# Antibody Fv variants against a DUF7352 domain-containing protein

The target was a DUF7352 domain-containing protein from Actinomycetes.

Target sequence: MTRAIHRYEVPVDDCWHAVDLTGEIVHVDSRSMHTVEIWAIHGPGEPTRRGFRVYGTGHPIPDDAIHVGTAIPPGGQLVWHLLELPETT

Starting Fv, numbered sequentially along each chain: VH: EVQLVQSGAEVKKPGSSVKVSCKASGGNFKDYAFSWVRQAPGQGLEWMGGILPTYDIANYAQKFQGRVTITADESTSTAYMELSSLRSEDTAVYYCARRRFGDDKDRTQSWGQGTLVTVSS VL: NFMLTQPHSVSESPGKTVTISCTRSSGGKISNSVYWYQQRPGSAPTTVIYRYNKRPSGVPDRFSGSIDSSSNSASLTISGLKTEDEADYYCQSTLAFGILVVFGGGTKLTVL

Modelled complex:
């Protein structure tokens, strides 16, 4: 069974977004001010639906949110933090 | 109820500059993003740019890059937009607008009353 | 950046339902942070939908919003049309906490 690293996008829109993942997240970055990108190992098996949201530095976050990664989009003036909620639909 | 109060109408000559103010009341000034939007007679809404006072970061629409400057003064709770090298096609109503971020309760965008800027020879 | 496309005009009779589309051009997925504004002549715009499907206090429940991922578009639906709904309607996408904003071109709604 072949594995590959796949890329997924999370818009920086102050909203939660579902992403279906089969494997571990290996990198988080952004190449624009409006999108955070996730790279994760994609392989065989059932995907898990995971919820992500981008926060800026200093924004309040839910107590149960888990930090996934931090990205600095082009220009260096902004810092985006990608957070995940544990499975609570 | 008025939350954003803009400066009064202006008549300008081509080649000059205009600076419009937008005084905000209510809430903590740094909890909001501010936008400047204009509307020429008979035309649609056109976003010019915005500012996040929390980060002191402004971003401008490409069309206005180099002619517009957007600033904020936390001590007076006032946002500003300055447009330079005015042309007749800059005749429009200029609106400021704000939106609270990081809080799901109040995501509506509040608008100022608008400021008419007329550019004529 | 990207553009948001709306029909130039729509019309429908009182009591009927109208849907106004707002389609994101090439590049990326339409944001869930979509606003709809109503503007009557001589007035500042007012918000009728935020975050693609939420209504501010005081907006009648006959106004609703949605996103369709397959067409990469947002929609405003007004049911039970009344003559006072005749106005210009604009969609807006908001990104990067408000420092990237794109407006649609606007739609003139006529209630015949």
């Amino acid at each position: 069974m072949t594995r590959a690293i796949h890329r997924y996008e999370v818009p920086v829109d102050d909203c939660w977004h579902a992403v279906d993942l089969t494997g571990e997240i290996v990198h988080v970055d952004s190449r624009s001010m409006h999108t955070v990108e996730i790279w994760a190992i994609h392989g065989p098996g059932e995907p898990t639906r995971r919820g992500f949201r981008v926060y800026g530095t200093g924004h309040p976050i839910p107590d149960d949110a888990i930090h996934v990664g931090t990205a600095i989009p082009p220009g260096g003036q902004l810092v985006w933090h990608l957070l995940e909620l544990p499975e609570t639909t | 109820e008025v939350q954003l109060v803009q400066s009064g109408a202006e008549v300008k000559k081509p080649g000059s500059s205009v600076k419009v103010s937008c005084k905000a009341s209510g809430g903590n000034f740094k909890d909001y993003a501010f936008s400047w939007v204009r509307q020429a007679p008979g035309q649609g809404l056109e976003w010019m740019g915005g500012i996040l006072p929390t980060y002191d970061i402004a971003n401008y629409a490409q069309k206005f890059q180099g002619r517009v400057t957007i600033t904020a003064d936390e001590s007076t709770s006032t946002a500003y937009m300055e447009l330079s090298s005015l042309r007749s096609e800059d005749t429009a109503v200029y609106y400021c607008a704000r939106r609270r971020f990081g809080d799901d309760k109040d995501r509506t965008q509040s608008w100022g009353q608008g400021t008419l800027v007329t550019v004529s020879s | 950046n990207f553009m948001l496309t709306q029909p130039h005009s729509v019309s429908e009779s009182p009591g009927k339902t109208v849907t106004i589309s707002c389609t994101r051009s090439s590049g990326g997925k339409i944001s869930n942070s979509v606003y709809w504004y109503q503007q009557r002549p001589g007035s500042a715009p007012t918000t009728v939908i935020y975050r693609y499907n939420k209504r501010p206090s005081g907006v009648p429940d006959r106004f609703s919003g949605s996103i369709d991922s397959s067409s990469n578009s947002a929609s405003l639906t007004i049911s039970g049309l009344k003559t006072e709904d005749e106005a210009d309607y604009y969609c807006q996408s908001t990104l990067a906490f408000g420092i990237l904003v794109v407006f649609g071109g606007g739609t003139k709604l006529t209630v015949l």

All structures and binding effects described here were predicted by computation, and none was measured at the bench.

## 1. VL p.Ala96Tyr

With VL p.Ala96Tyr, predicted affinity was far lower than for the starting design. This CDR-L3 alanine had made a main-chain hydrogen bond to the backbone of target Val12 while resting against target Met33. The mutant could not be placed reliably, but a tyrosine ring was plausibly too bulky where the backbones approached so closely.

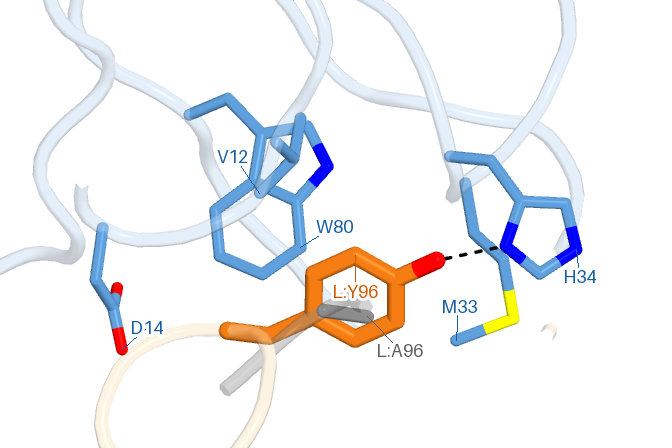
VL p.Ala96Tyr is shown with the old side chain in gray, the new in orange, and target residues including Val12, Met33 and His34 in blue. Dashes in these pictures mark polar contacts in a single prediction; the discussion ignores those that don't recur across predictions.

## 2. VL p.Phe97Tyr

The VL p.Phe97Tyr mutant was predicted to bind worse than the start. From CDR-L3, the phenylalanine had nestled among target Val12, Asp14, Tyr55, His59 and Trp80. Tyrosine adds only a hydroxyl, which may have been hard to fit or satisfy in that largely aromatic pocket, although the mutant's binding geometry was uncertain.

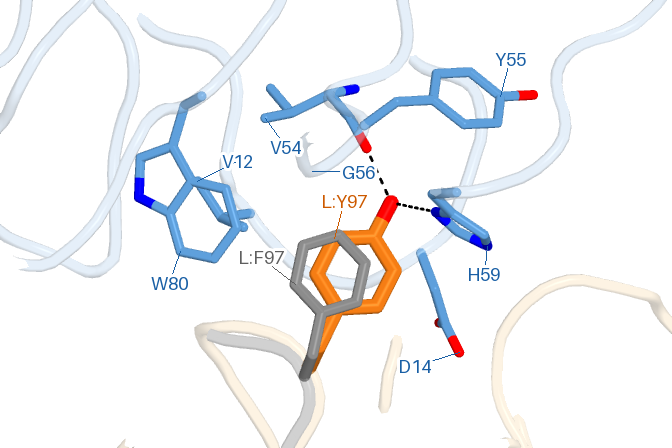
VL p.Phe97Tyr appears among target Val12, Asp14, Tyr55, His59 and Trp80.

## 3. VL p.Ser33Asp

The modelled interaction became much weaker with VL p.Ser33Asp. The CDR-L1 serine had lain against target Asp13. No dependable arrangement emerged for the mutant, but repulsion between neighboring carboxylates would be a natural explanation.

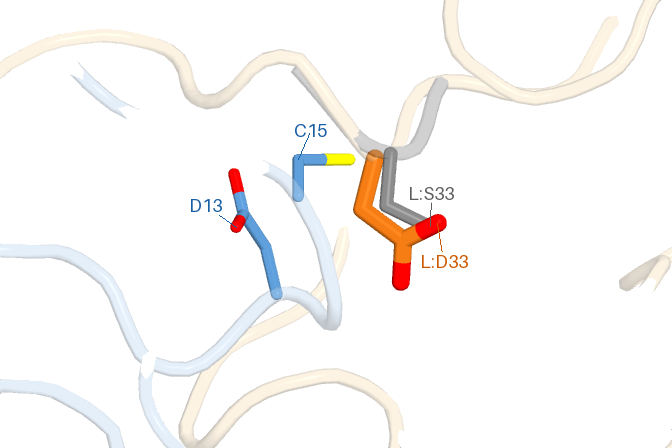
VL p.Ser33Asp is overlaid on the earlier pose beside target Asp13 and Cys15.

## 4. VL p.Phe97Glu

VL p.Phe97Glu made the Fv far less likely to bind, by the model, so the start remained the incumbent. The swap removed the ring that had met target Val12, Tyr55 and Trp80, and the complex became poorly defined. Glutamate would presumably have had to shed water to enter that pocket, with the like charge of target Asp14 close by.

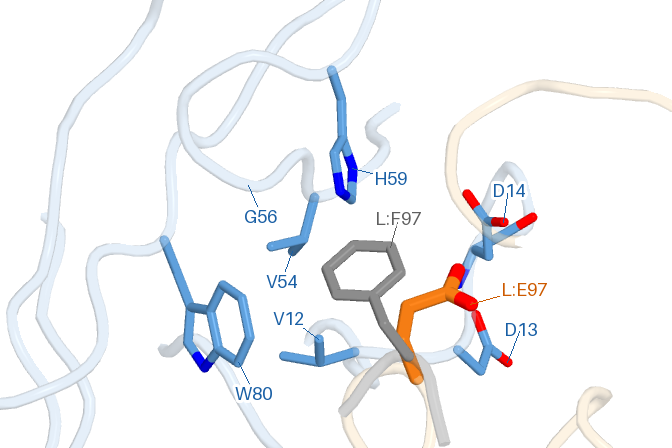
VL p.Phe97Glu is superimposed on the earlier pose with target Val12, Asp14, His59 and Trp80.

## 5. VH p.Ile57His / VL p.Asn32Lys

Together, VH p.Ile57His / VL p.Asn32Lys gave much higher predicted affinity, and this mutant became the incumbent. In CDR-H2, histidine preserved the isoleucine's packing against target Gln77 and Leu78 and added a hydrogen bond to that glutamine. In CDR-L1, lysine retained the main-chain hydrogen bond to target Asp13 and the contact with target Cys15 and His17, while also hydrogen-bonding to the backbone of target Trp16.

Each swap thus added a polar interaction while keeping the existing ones, which probably explained the gain. Because they arrived together, neither could be given the credit alone.

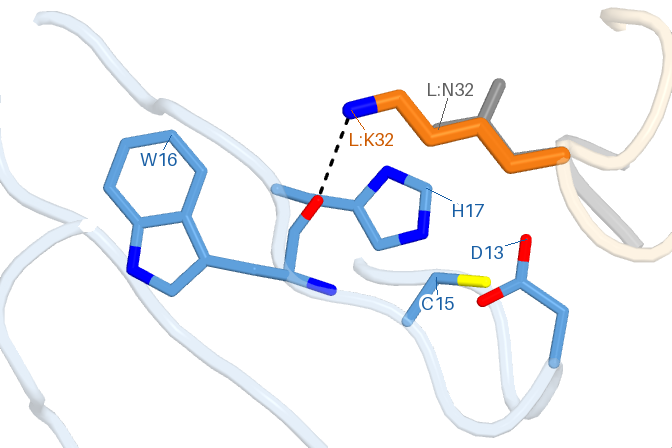
VL p.Asn32Lys is drawn with target Asp13, Cys15, Trp16 and His17.

## 6. VL p.Phe97Trp

Against the new incumbent, VL p.Phe97Trp was predicted to bind far worse. No trustworthy placement was obtained, but the indole may have been too large for the space between target Val12, Tyr55, His59 and Trp80. Aromatic character alone apparently could not substitute for the shape of phenylalanine.

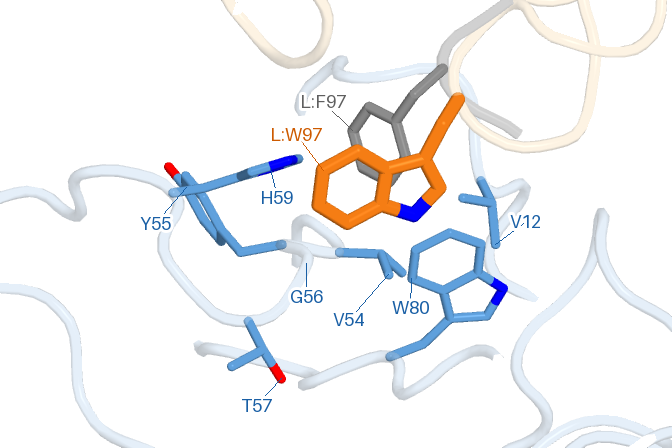
VL p.Phe97Trp is laid onto the earlier pose among target Val12, Tyr55, His59 and Trp80.

## 7. VH p.Arg107Asp / VL p.Leu100Lys

Predicted affinity fell sharply with VH p.Arg107Asp / VL p.Leu100Lys. The CDR-H3 arginine had formed a salt bridge with target Asp14, albeit near the like charge of target Arg53, and the CDR-L3 leucine had leaned on target His34. Either reversing the first charge or making a nonpolar contact charged could have hurt, and the ill-defined mutant complex did not distinguish the two.

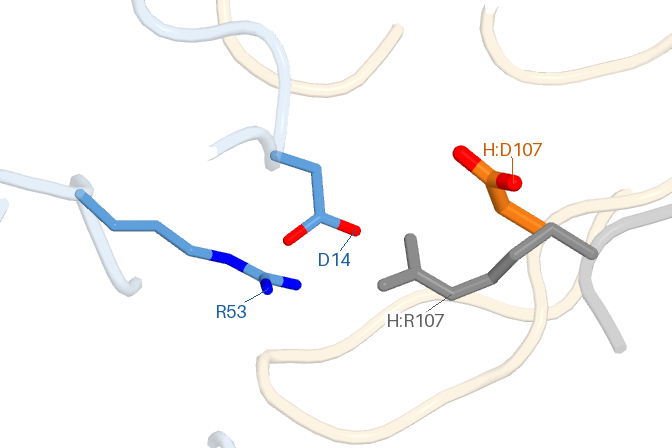
VH p.Arg107Asp is overlaid on the earlier pose near target Asp14 and Arg53.

## 8. VH p.His57Thr / VL p.Ser31Gly

The pair VH p.His57Thr / VL p.Ser31Gly greatly weakened the modelled interaction. Threonine still touched target Leu78 but no longer engaged target Gln77, and glycine only grazed target Asp13, to which the serine had been hydrogen-bonded.

Elsewhere, the salt bridge to target Arg53 passed from VH Asp104 to VH Asp103, and VL Phe97 picked up contact with target Gly56. The lost hydrogen bonds seemed the likeliest cause of the decline, though each swap's share was unknown.

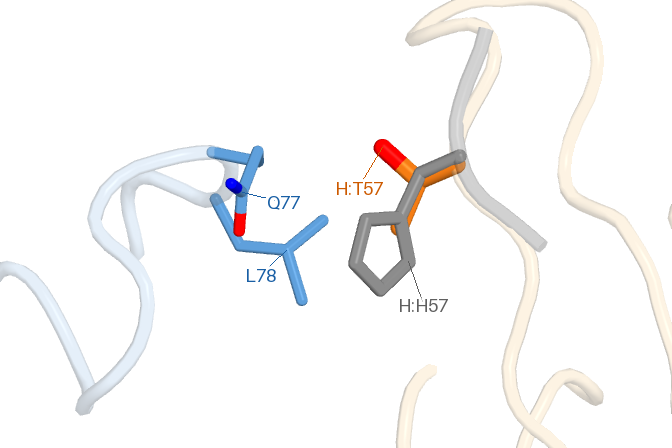
VH p.His57Thr is shown beside target Gln77 and Leu78.

## 9. VL p.Thr94Arg

By the model, the VL p.Thr94Arg mutant was much less likely to bind. The CDR-L3 threonine had only brushed target Asp13, and the mutant had no reliable placement, so direct contacts did not explain the loss. The threonine may instead have supported the shape of its loop.

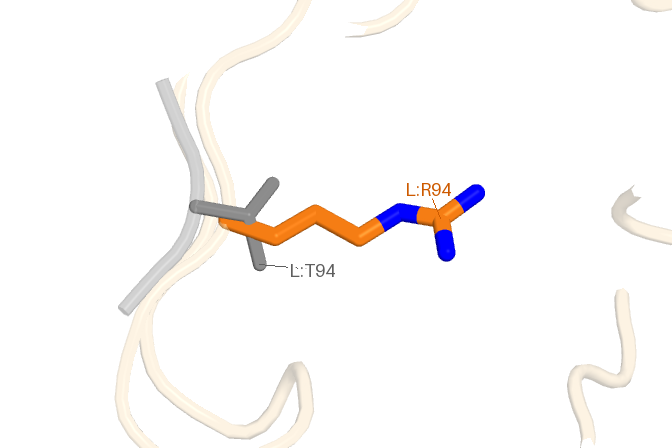
VL p.Thr94Arg is shown with no target residue near enough to draw.

## 10. VH p.His57Trp

VH p.His57Trp lowered predicted affinity, and the histidine stayed. Tryptophan still lay against target Gln77 and Leu78, but the hydrogen bond to the glutamine was gone. Isoleucine and threonine had also lacked that bond, suggesting that a well-placed polar ring nitrogen mattered more here than extra surface.

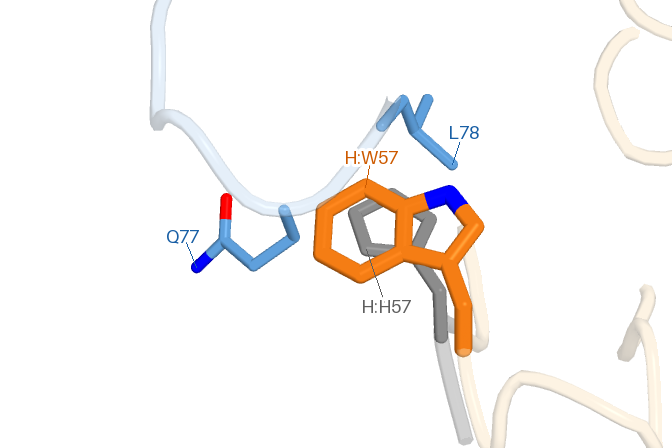
VH p.His57Trp appears next to target Gln77 and Leu78.

## 11. VH p.Phe101Asn

The Fv carrying VH p.Phe101Asn was predicted to bind much worse. In CDR-H3, the phenylalanine had rested on target His59. A small polar amide would probably have covered that imidazole poorly, although the mutant complex was too uncertain to confirm this.

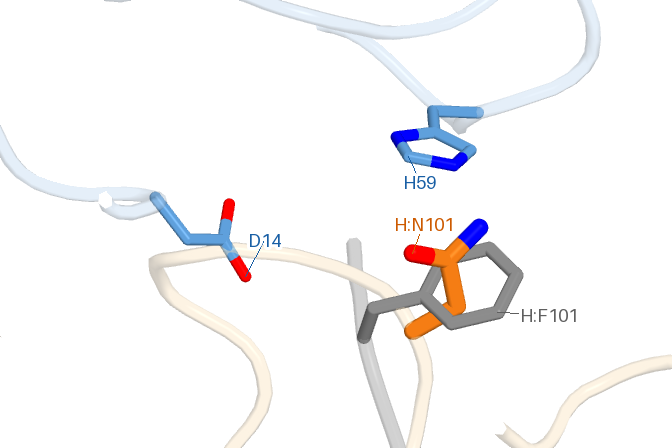
VH p.Phe101Asn is superimposed on the earlier pose with target Asp14 and His59.

## 12. VL p.Phe97Ile

A far weaker modelled interaction followed VL p.Phe97Ile. Isoleucine kept the position hydrophobic but offered no flat ring to target Tyr55, His59 and Trp80, and no convincing binding geometry emerged. Taken with tyrosine, glutamate and tryptophan, this pointed to a pocket closely matched to an unsubstituted phenyl ring.

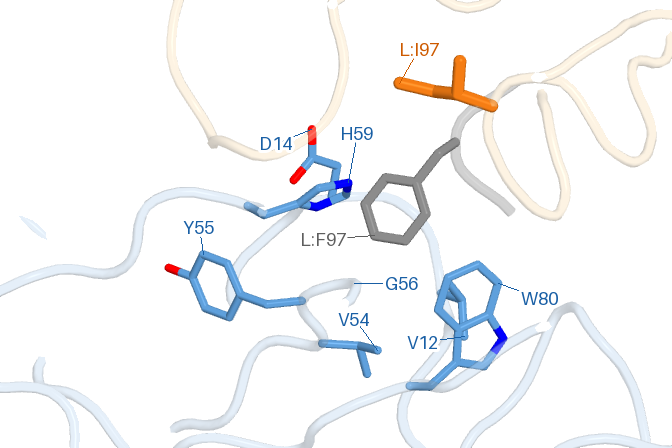
VL p.Phe97Ile is laid onto the earlier pose amid target Val12, Tyr55, His59 and Trp80.

## 13. VH p.Tyr55Asn / VL p.Ile99Val

With VH p.Tyr55Asn / VL p.Ile99Val, predicted affinity was much lower. In the incumbent, the CDR-H2 tyrosine hydrogen-bonded to target His59 and the backbone of target Thr57, and touched target Leu78. The CDR-L3 isoleucine sat against target Met33 and Leu78. Both replacements were shorter and may have failed to reach those partners, but the mutant could not be positioned with confidence, nor the two effects separated.

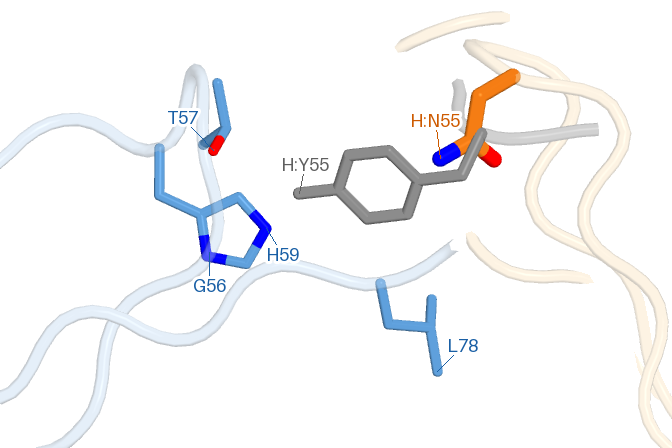
VH p.Tyr55Asn is overlaid on the earlier pose with target Gly56, Thr57, His59 and Leu78.

## 14. VL p.Thr94Asn

VL p.Thr94Asn left the Fv far less likely to bind, by the model. Again the complex was poorly defined, and the threonine's glancing contact with target Asp13 did not account for the result. Since modest asparagine and long arginine both fared badly, the loop may have depended on threonine's particular branched shape.

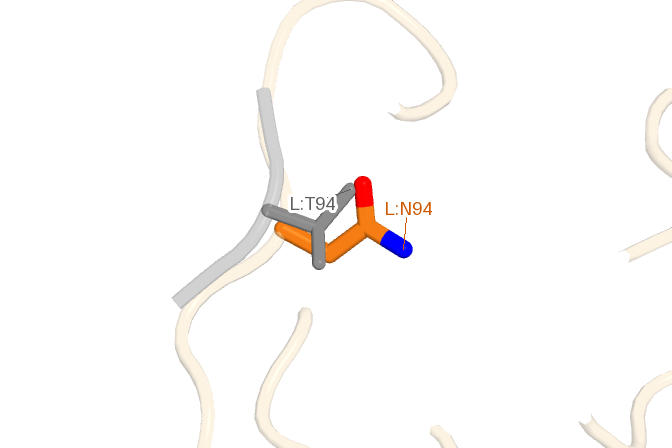
VL p.Thr94Asn appears without target residues, none being close enough to include.

## 15. VL p.Ile99Leu

The VL p.Ile99Leu mutant was predicted to bind better and took over as the incumbent. Leucine contacted target Met33 and Leu78 just as isoleucine had, so no new partner explained the gain. Moving the branch one carbon farther from the backbone may have given a more comfortable fit against this hydrophobic patch.

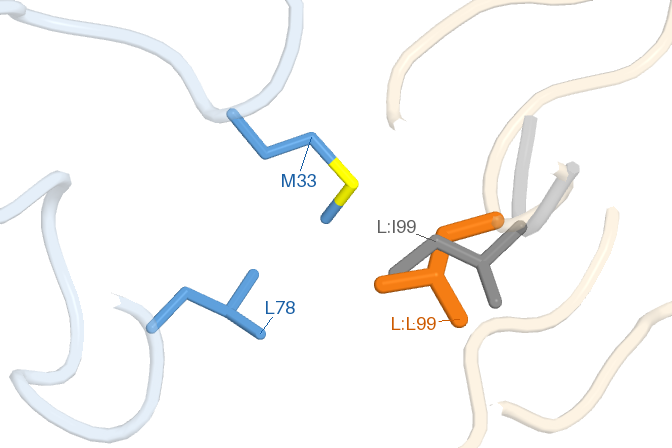
VL p.Ile99Leu is drawn with target Met33 and Leu78.

## 16. VH p.Tyr55Thr

The modelled interaction got weaker with VH p.Tyr55Thr, which was not kept. The tyrosine's hydrogen bonds to target His59 and the backbone of target Thr57 disappeared, and threonine found no lasting contact. The salt bridge between VL Arg51 and target Asp14 was also lost. As with asparagine, the side chain was probably too short to span the gap.

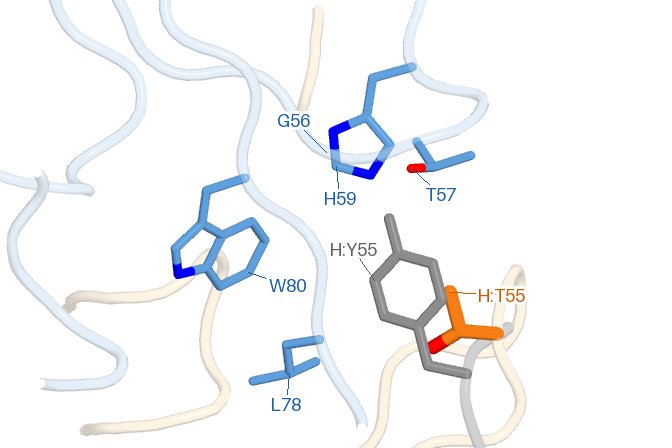
VH p.Tyr55Thr is shown near target Thr57, His59, Leu78 and Trp80.

## 17. VH p.Asp104Glu

Predicted affinity was essentially unchanged by VH p.Asp104Glu, and the incumbent stood. The CDR-H3 aspartate had formed a salt bridge with target Arg53, whereas glutamate made no persistent contact with the target. That particular ion pair therefore seemed to contribute little.

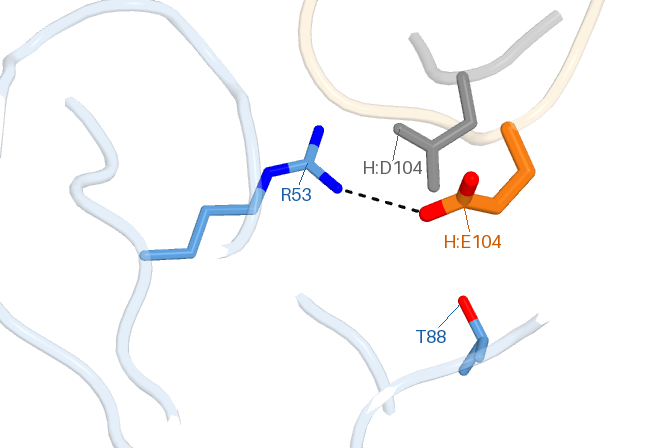
VH p.Asp104Glu appears with target Arg53 and Thr88.

## 18. VH p.Thr54Ile

VH p.Thr54Ile strengthened the modelled interaction and was carried forward. The CDR-H2 threonine had had no consistent partner on the target, while isoleucine lightly touched target Thr57 and Gly58. The salt bridge from VH Asp104 to target Arg53 was lost, again suggesting that it was dispensable. A little extra nonpolar surface may have helped, though such faint contacts did not fully explain the gain.

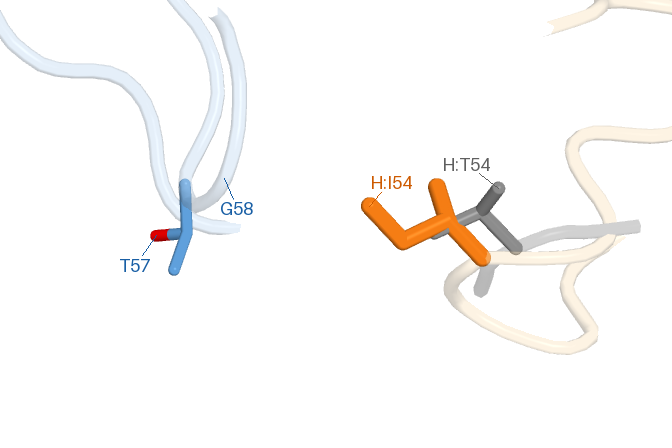
VH p.Thr54Ile is drawn beside target Thr57 and Gly58.

## The final design and what the predictions favored

Mutant 18 was the best design overall and was predicted to bind far better than the start. It carried VH p.Thr54Ile / VH p.Ile57His / VL p.Asn32Lys / VL p.Ile99Leu.

Final Fv: VH: EVQLVQSGAEVKKPGSSVKVSCKASGGNFKDYAFSWVRQAPGQGLEWMGGILPIYDHANYAQKFQGRVTITADESTSTAYMELSSLRSEDTAVYYCARRRFGDDKDRTQSWGQGTLVTVSS VL: NFMLTQPHSVSESPGKTVTISCTRSSGGKISKSVYWYQQRPGSAPTTVIYRYNKRPSGVPDRFSGSIDSSSNSASLTISGLKTEDEADYYCQSTLAFGLLVVFGGGTKLTVL

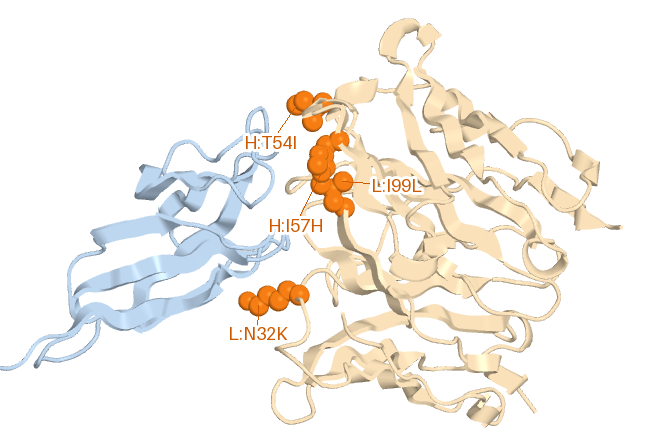
The whole final complex is shown with the target in pale blue, the binder in pale orange, and the side chains that differ from the start as orange spheres.

The predictions favored a closely fitted CDR-L3, with phenylalanine at VL 97 in the pocket around target Val12, Tyr55, His59 and Trp80. Beside it they preferred a small alanine at VL 96, leucine at VL 99 against target Leu78, and threonine at VL 94 despite its minimal contact. In VH, they favored phenylalanine at 101 on target His59, tyrosine at 55 reaching the backbone of target Thr57, and isoleucine over threonine at 54.

Among polar contacts, the preference was for histidine at VH 57, hydrogen-bonded to target Gln77. Lysine at VL 32 and serine at VL 31, facing the target stretch from Asp13 to His17, also belonged to the favored set, though they were tested only in paired swaps.

By the model, the changes to avoid were acidic side chains facing target Asp13 and Asp14, extra bulk at VL 96, reshaping the ring at VL 97, and trading the aromatics at VH 55 and VH 101 for short polar residues.